Researcher: The target is peptidyl-tRNA hydrolase: MVEYKQCIIIRDDLKLSKGKLAVQVAHAAVSAAEWASRSDLENWKEGGQKKVVLRVEKLQDLFELKEKARREGLSTALITDAGLTEIAPGTVTVLGIGPARADYIDKVTGNLKLV

The starting nanobody, numbered sequentially, is: EVQLLESGGGEVQPGGSLRLSCAASGFTFSIALMSWYRQAPGKQREWVSTIDIGGRTHYAESVKGRFTISRDNAKNTLYLQMSSLRAEDTAVYYCAAEVGKLDSAGNIYFSTRDYWGQGTLVTVKP

Predicted complex (target, then binder):
């Protein structure tokens, strides 16, 4: 069976509390899934909604990954924090990619480190 | 209806300067993440620069120090000031917007549906 997954990318250079990070990851997961194709979404849900959280060093990496994901036809969602007290308003925090076939996701994120 | 219209492209000598503009309408510009991308002939489109809703700017390494992104929220316009232009900067330049939505807690998030202009050609003569 072809495996499906969603990847969620956080920034190493951004210090968020555990609760804030969890909420930002959840936003990315829901938002990215909202724009996935019906087929990808249904296959991912049937397979248990596998999610992998990965990390990058800096914000620039998220913009580059997002464009790479777009070139592969993958859904994305970029999450911004507009009003939290932990970081400056308007900070981009997390990138969601997929869900989609794991092999397509791996073309974009396969060399990134786990959290 | 969302519209993005780039202007300011043209031909320029190496070392020259150009200022690109992107007029936006059909969405709340002030809560959009605004970016420039470019595509050289025969190459994949690449990210150039982004300015976030807080006004912070970010650049690809290939343009850092030479290009300046800015926005005027009162005029719904995004700018790219390009200086010290080189032959490898020759490309069609695209304005892109990721339009945000606010939740009740004040968080903004973006969808995968971003909006793109038709592009403006910049040619740096050898």
């Amino acid at each position: 069976m072809v495996e499906y997954k969603q990847c969620i990318i956080i920034r190493d250079d951004l210090k968020l509390s555990k609760g804030k990070l969890a909420v930002q990851v959840a936003h990315a997961a829901v938002s990215a899934a909202e724009w996935a194709s019906r087929s990808d979404l249904e296959n991912w849900k049937e397979g248990g909604q596998k999610k992998v959280v990965l990390r990058v060093e800096k914000l620039q990496d998220l913009f580059e990954l997002k464009e790479k994901a777009r070139r592969e036809g993958l859904s994305t969602a970029l999450i911004t924090d507009a009003g939290l007290t932990e970081i400056a308003p308007g900070t981009v925090t997390v990138l969601g990619i997929g869900p989609a076939r794991a092999d397509y996701i791996d073309k974009v994120t396969g060399n990134l480190k786990l959290v | 209806e969302v519209q993005l219209l780039e202007s300011g492209g043209g031909e320029v000598q190496p070392g020259g300067s150009l200022r690109l503009s992107c007029a936006a309408s059909g969405f709340t510009f002030s809560i959009a993440l605004m970016s420039w991308y470019r595509q050289a002939p025969g190459k994949q489109r690449e990210w150039v620069s982004t300015i976030d809703i807080g006004g912070r700017t970010h650049y690809a390494e290939s343009v850092k120090g030479r290009f300046t992104i800015s926005r005027d929220n009162a005029k719904n316009t995004l700018y790219l000031q390009m200086s010290s232009l080189r032959a490898e900067d020759t490309a069609v330049y695209y304005c892109a917007a990721e339009v945000g939505k606010l939740d009740s807690a004040g968080n903004i998030y973006f969808s995968t549906r971003d909006y793109w202009g038709q592009g403006t050609l910049v040619t740096v003569k050898p």

Modeller: All structures and binding effects here are a model's predictions, presumably reasonable but not measured.

Researcher: The binder's T50 rests against target F63, while its F110 pairs backbones with target L78 and touches L78 and T80. How does the T50Q, F110W design bind compared with the start?

Modeller: It is predicted to bind far more weakly, so the start remains the baseline. No reliable pose emerges, so contacts cannot show which replacement is responsible.

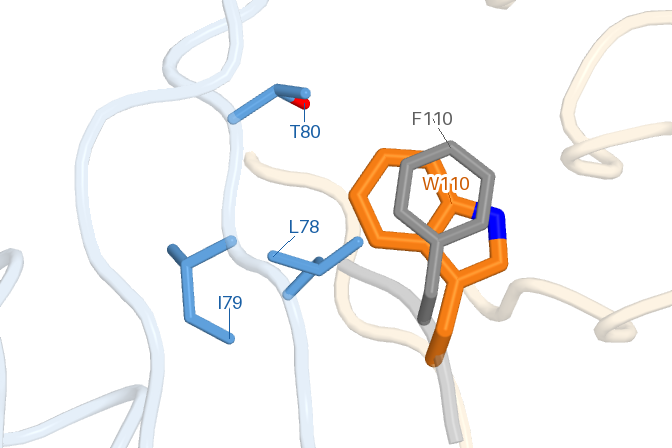
F110W near target L78, I79 and T80, with the old side chain gray, the new one orange and target residues blue. Throughout, dashed lines are the polar contacts of just the one model drawn; the discussion ignores those that don't recur across predictions.

Researcher: In CDR2, I53 touches target G90. Does I53H reduce affinity?

Modeller: No, predicted affinity stays about level, and the baseline stands. Histidine also touches G90, suggesting either side chain serves, although salt bridges to target E67 and R70 disappear.

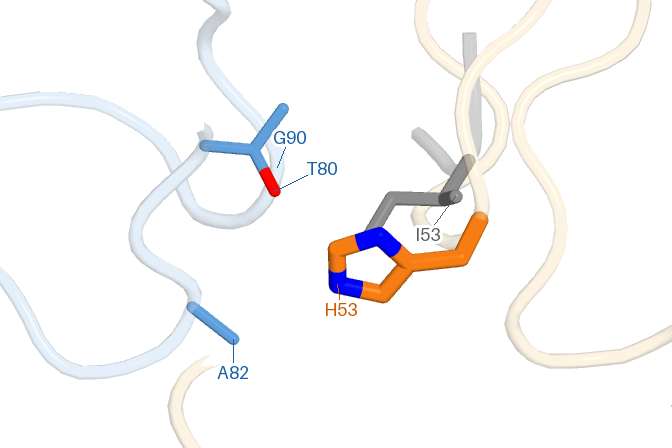
I53H beside target T80, A82 and G90.

Researcher: In CDR3, Y109 lies against target S31 and I79. What does Y109W do to the interaction?

Modeller: It tightens the modelled interaction and becomes the baseline. Tryptophan packs against target L78 and T80, taking over backbone pairing with T80 from binder I108, while binder N107 pairs with target A82. The larger ring seems to shift how the loop aligns with the target strand.

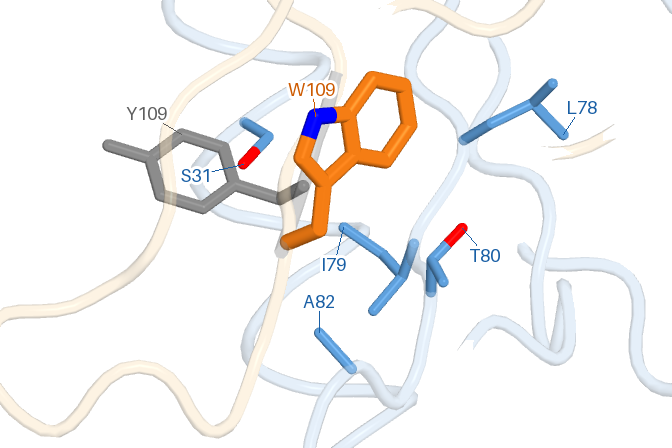
Y109W among target S31, L78, I79 and T80.

Researcher: Binder H58 contacts target L59, and binder L102 grazes target A82. Are H58W and L102Y together expected to increase affinity?

Modeller: No, a decrease is expected, so neither stays. Tryptophan keeps the L59 contact and tyrosine meets A82, but binder I53 leaves target T80. The added bulk may displace neighbouring residues.

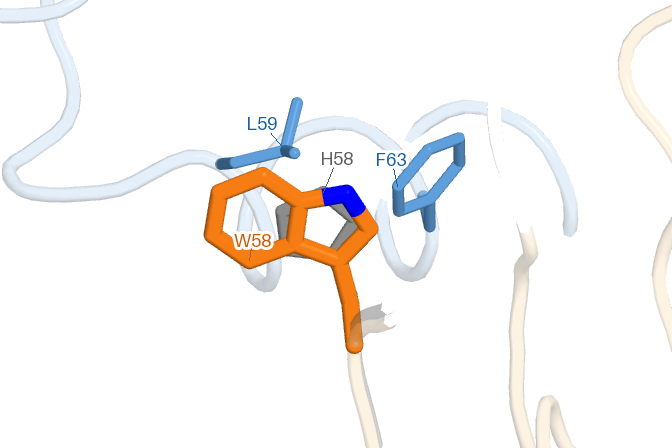
H58W near target L59 and F63.

Researcher: Binder W109 sits on target L78 and T80, and binder S111 hydrogen-bonds to L78's backbone. Does W109Y with S111M improve binding?

Modeller: No, predicted binding worsens, and the baseline holds. Tyrosine only brushes target I79 and T80, and methionine hardly reaches target W35. Both positions lose their backbone pairing, which probably loosens the loop.

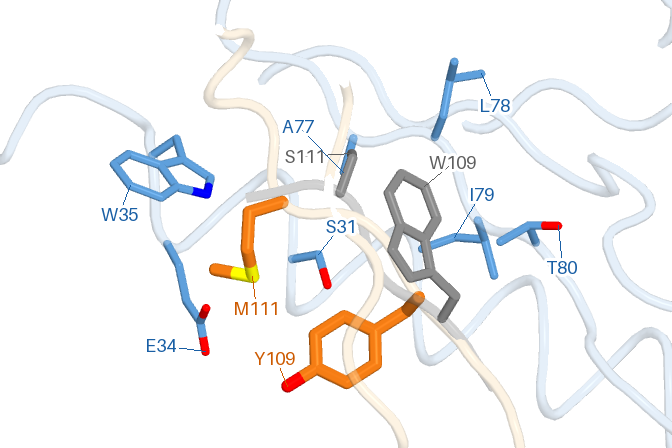
W109Y and S111M with target W35, L78, I79 and T80.

Researcher: Binder R56 touches target A88 and hydrogen-bonds to target T91 and the P89 backbone. Binder R113 leans on target W35. Does R56F with R113N compromise recognition?

Modeller: Yes, severely in the prediction, so both are dropped. The A88 and W35 contacts survive, but phenylalanine cannot make arginine's hydrogen bonds, and binder N107 unpairs from target A82 and G83. Either loss could matter.

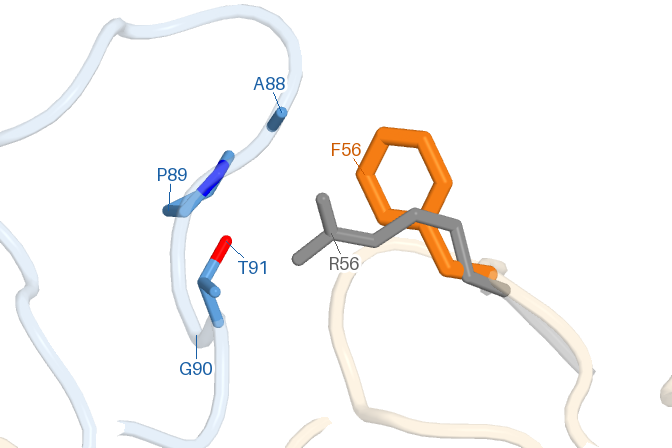
R56F beside target A88, P89, G90 and T91.

Researcher: Binder W109 both packs and pairs backbones with target T80. How does the W109I design bind compared with the baseline?

Modeller: It is predicted to bind more weakly, so tryptophan stays. Isoleucine touches target I79 instead, and the T80 pairing returns to binder I108. Hydrophobicity alone seems insufficient without the broad ring.

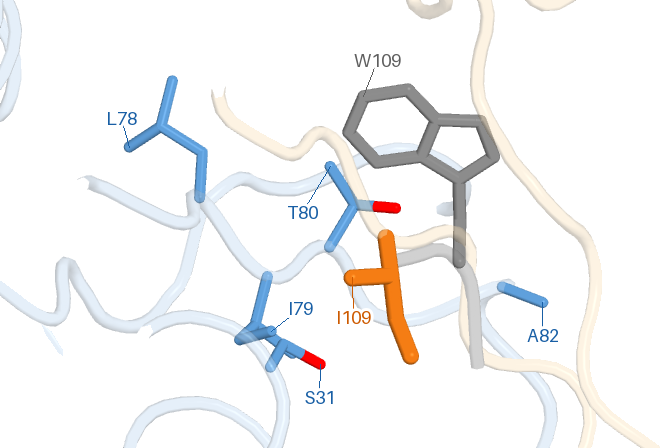
W109I near target L78, I79 and T80.

Researcher: Binder D52 skims target G90, and binder N107 pairs backbones with target A82 and G83. Does D52S with N107R reduce affinity?

Modeller: No, it raises predicted affinity, and both enter the baseline. Serine hydrogen-bonds to G90's backbone, while arginine keeps the A82 pairing. A small hydroxyl may suit that backbone better than a carboxylate, though the replacements' effects cannot be separated.

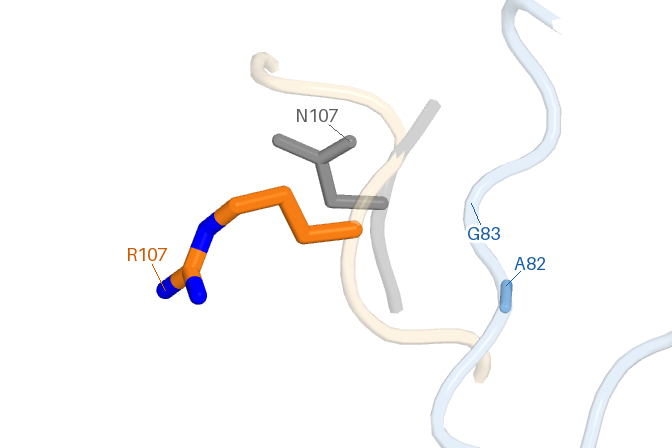
N107R beside target A82 and G83.

Researcher: Binder I108 now rests on target Q24 and H27, and binder S111 bonds to target S31 and L78. What do I108M and S111P do to the interaction?

Modeller: They loosen it in the model and are discarded. Methionine only grazes target I79, T80 and A82, while proline moves onto target W35. Proline lacks a backbone NH, which plausibly explains the lost L78 pairing.

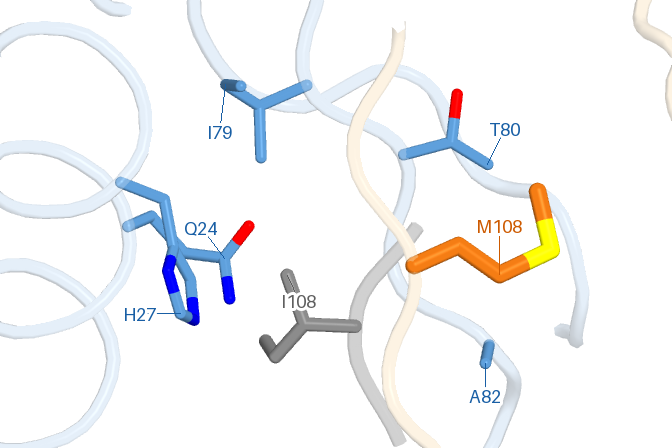
I108M among target Q24, H27, I79, T80 and A82.

Researcher: In CDR3, L102 scarcely reaches target A82. Is L102I expected to increase affinity?

Modeller: No, little change is expected, and the baseline keeps leucine. Isoleucine makes no lasting target contact, so the position appears peripheral.

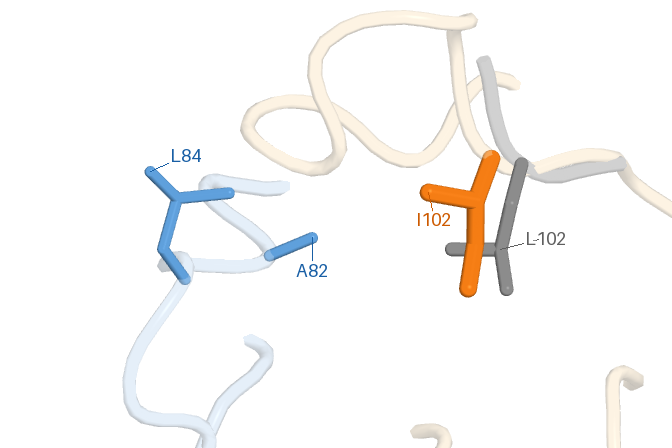
L102I near target A82 and L84.

Researcher: Binder S52 bonds to target G90, and binder W109 to target T80. Does reverting both, with S52D and W109Y, improve binding?

Modeller: No, computed binding is far worse, so the baseline stands. Aspartate barely meets G90, tyrosine skims target S31 and I79, and binder R107 unpairs from target A82. CDR2 and CDR3 apparently both lose their footing.

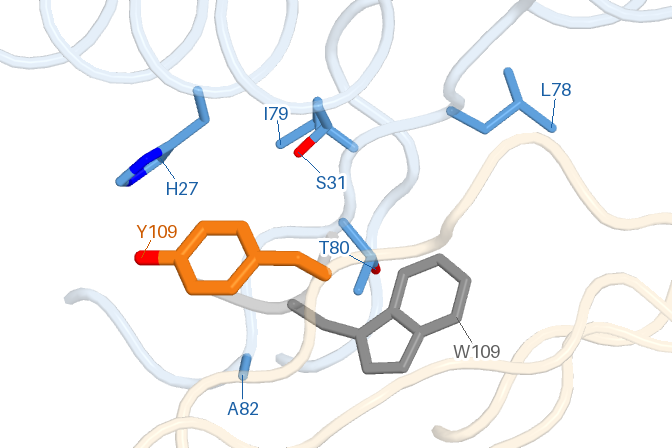
W109Y with target S31, L78, I79 and T80.

Researcher: Binder H58 lies against target L59, and binder L102 brushes target A82. Does H58N with L102I compromise recognition?

Modeller: No, predicted recognition improves, making this the baseline. Since L102I alone is neutral, H58N probably contributes, by itself or in combination. The contacts are essentially unchanged and do not explain the gain.

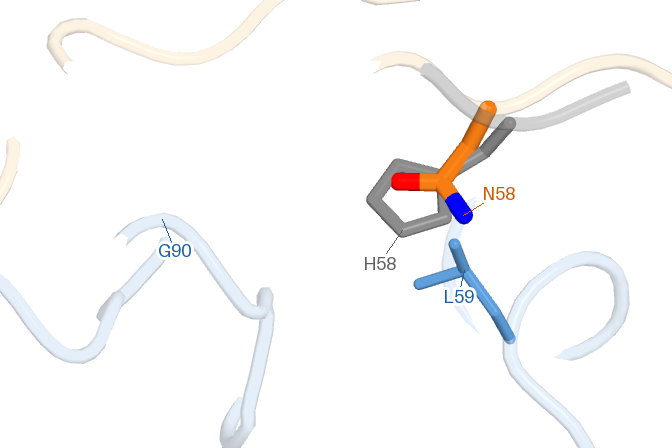
H58N near target L59 and G90.

Researcher: Binder S52 bonds to target G90's backbone, and binder I108 nestles against target V23, Q24 and H27. How does the S52N, I108R design bind compared with the baseline?

Modeller: Far more weakly, by prediction, so neither is kept. Asparagine retains the G90 bond. Arginine hydrogen-bonds to H27 but leaves V23 and Q24 and approaches target K20. Charge repulsion and lost nonpolar packing are plausible causes, though S52N may contribute.

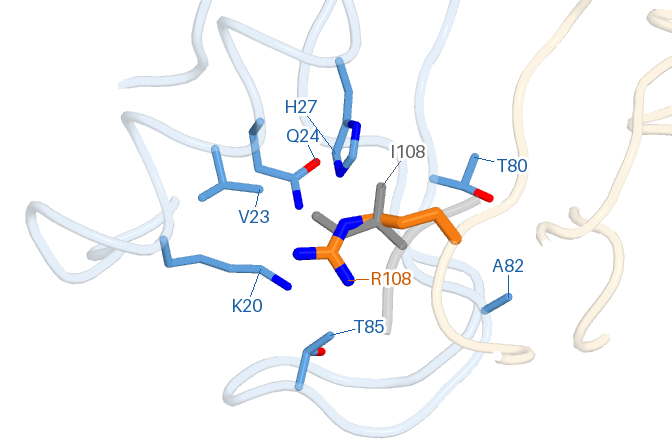
I108R among target K20, V23, Q24 and H27.

Researcher: Binder T50 touches target F63, and binder S111 bonds to target S31 and L78. Does T50I with S111Q reduce affinity?

Modeller: No, modelled affinity is about the same, and the baseline is unchanged. Isoleucine still meets F63, while glutamine preserves those bonds and also touches target A77. Position 111 probably tolerates this because much of its bonding uses the backbone.

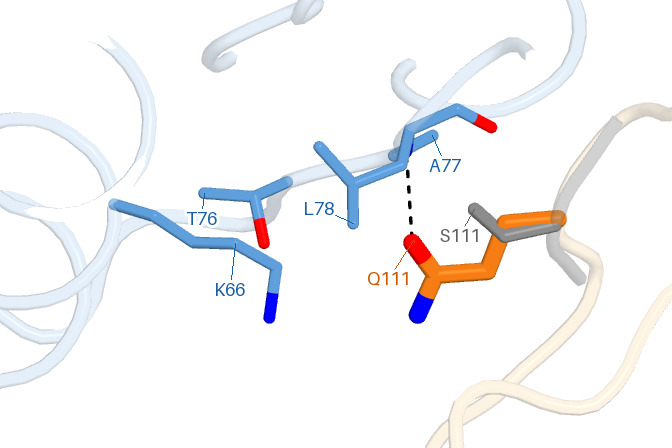
S111Q beside target K66, T76, A77 and L78.

Researcher: Binder D103 grazes target H27, and binder R107 pairs with target A82 and G83. What do D103H and R107M do to the interaction?

Modeller: They are predicted to loosen it, and both are dropped. Histidine still only grazes H27. Methionine keeps the A82 pairing and touches target L84 but loses G83. Binder I108 and F110 also lose contacts with the target helix, perhaps explaining the decline.

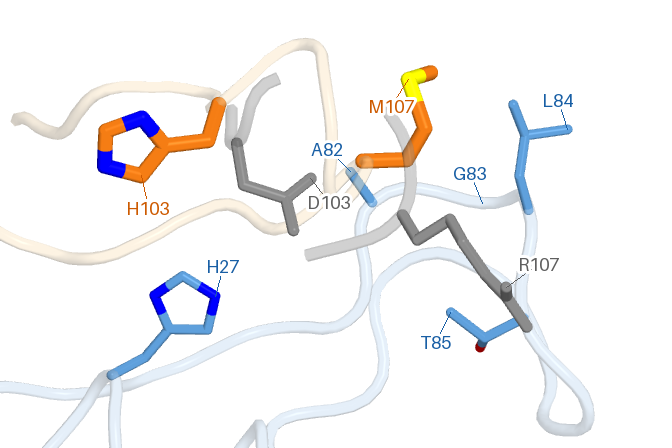
R107M and D103H near target H27, A82, G83 and L84.

Researcher: Which design is best overall?

Modeller: The one carrying D52S, H58N, L102I, N107R and Y109W, predicted to bind far better than the start, with a confidently modelled interface: EVQLLESGGGEVQPGGSLRLSCAASGFTFSIALMSWYRQAPGKQREWVSTISIGGRTNYAESVKGRFTISRDNAKNTLYLQMSSLRAEDTAVYYCAAEVGKIDSAGRIWFSTRDYWGQGTLVTVKP

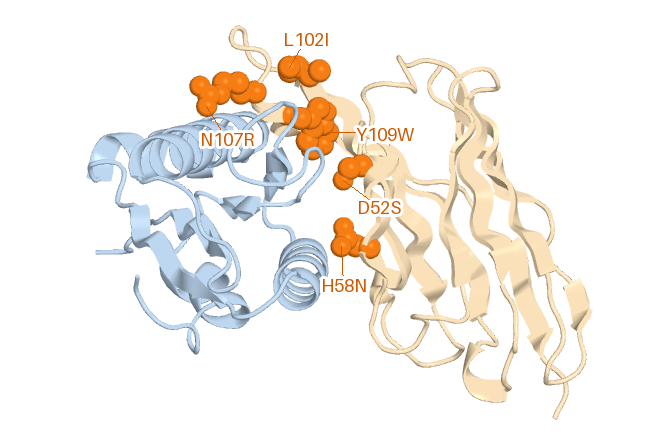
The final complex, with the target pale blue, the binder pale orange and side chains that differ from the start as orange spheres.

Researcher: What does this target want from a binder?

Modeller: The predictions favor a CDR3 that pairs backbones with target L78, T80 and A82 through binder positions 111, 109 and 107. Tryptophan at 109 is the clearest preference, beating tyrosine and isoleucine.

Paired replacements more tentatively favor serine or glutamine at 111 and nonpolar isoleucine at 108, against target V23, Q24 and H27. In CDR2, they favor serine at 52 and arginine at 56 for hydrogen bonds to the target's P89–G90 backbone, and compact asparagine at 58 beside target L59. Around these, binder W47 and T50 cover target F63, and acidic binder E98 and D114 form salt bridges with target K66.

The same paired designs suggest avoiding positive charge at 108 near target K20, proline at 111, aspartate at 52, and bulky aromatics at 56 or 58.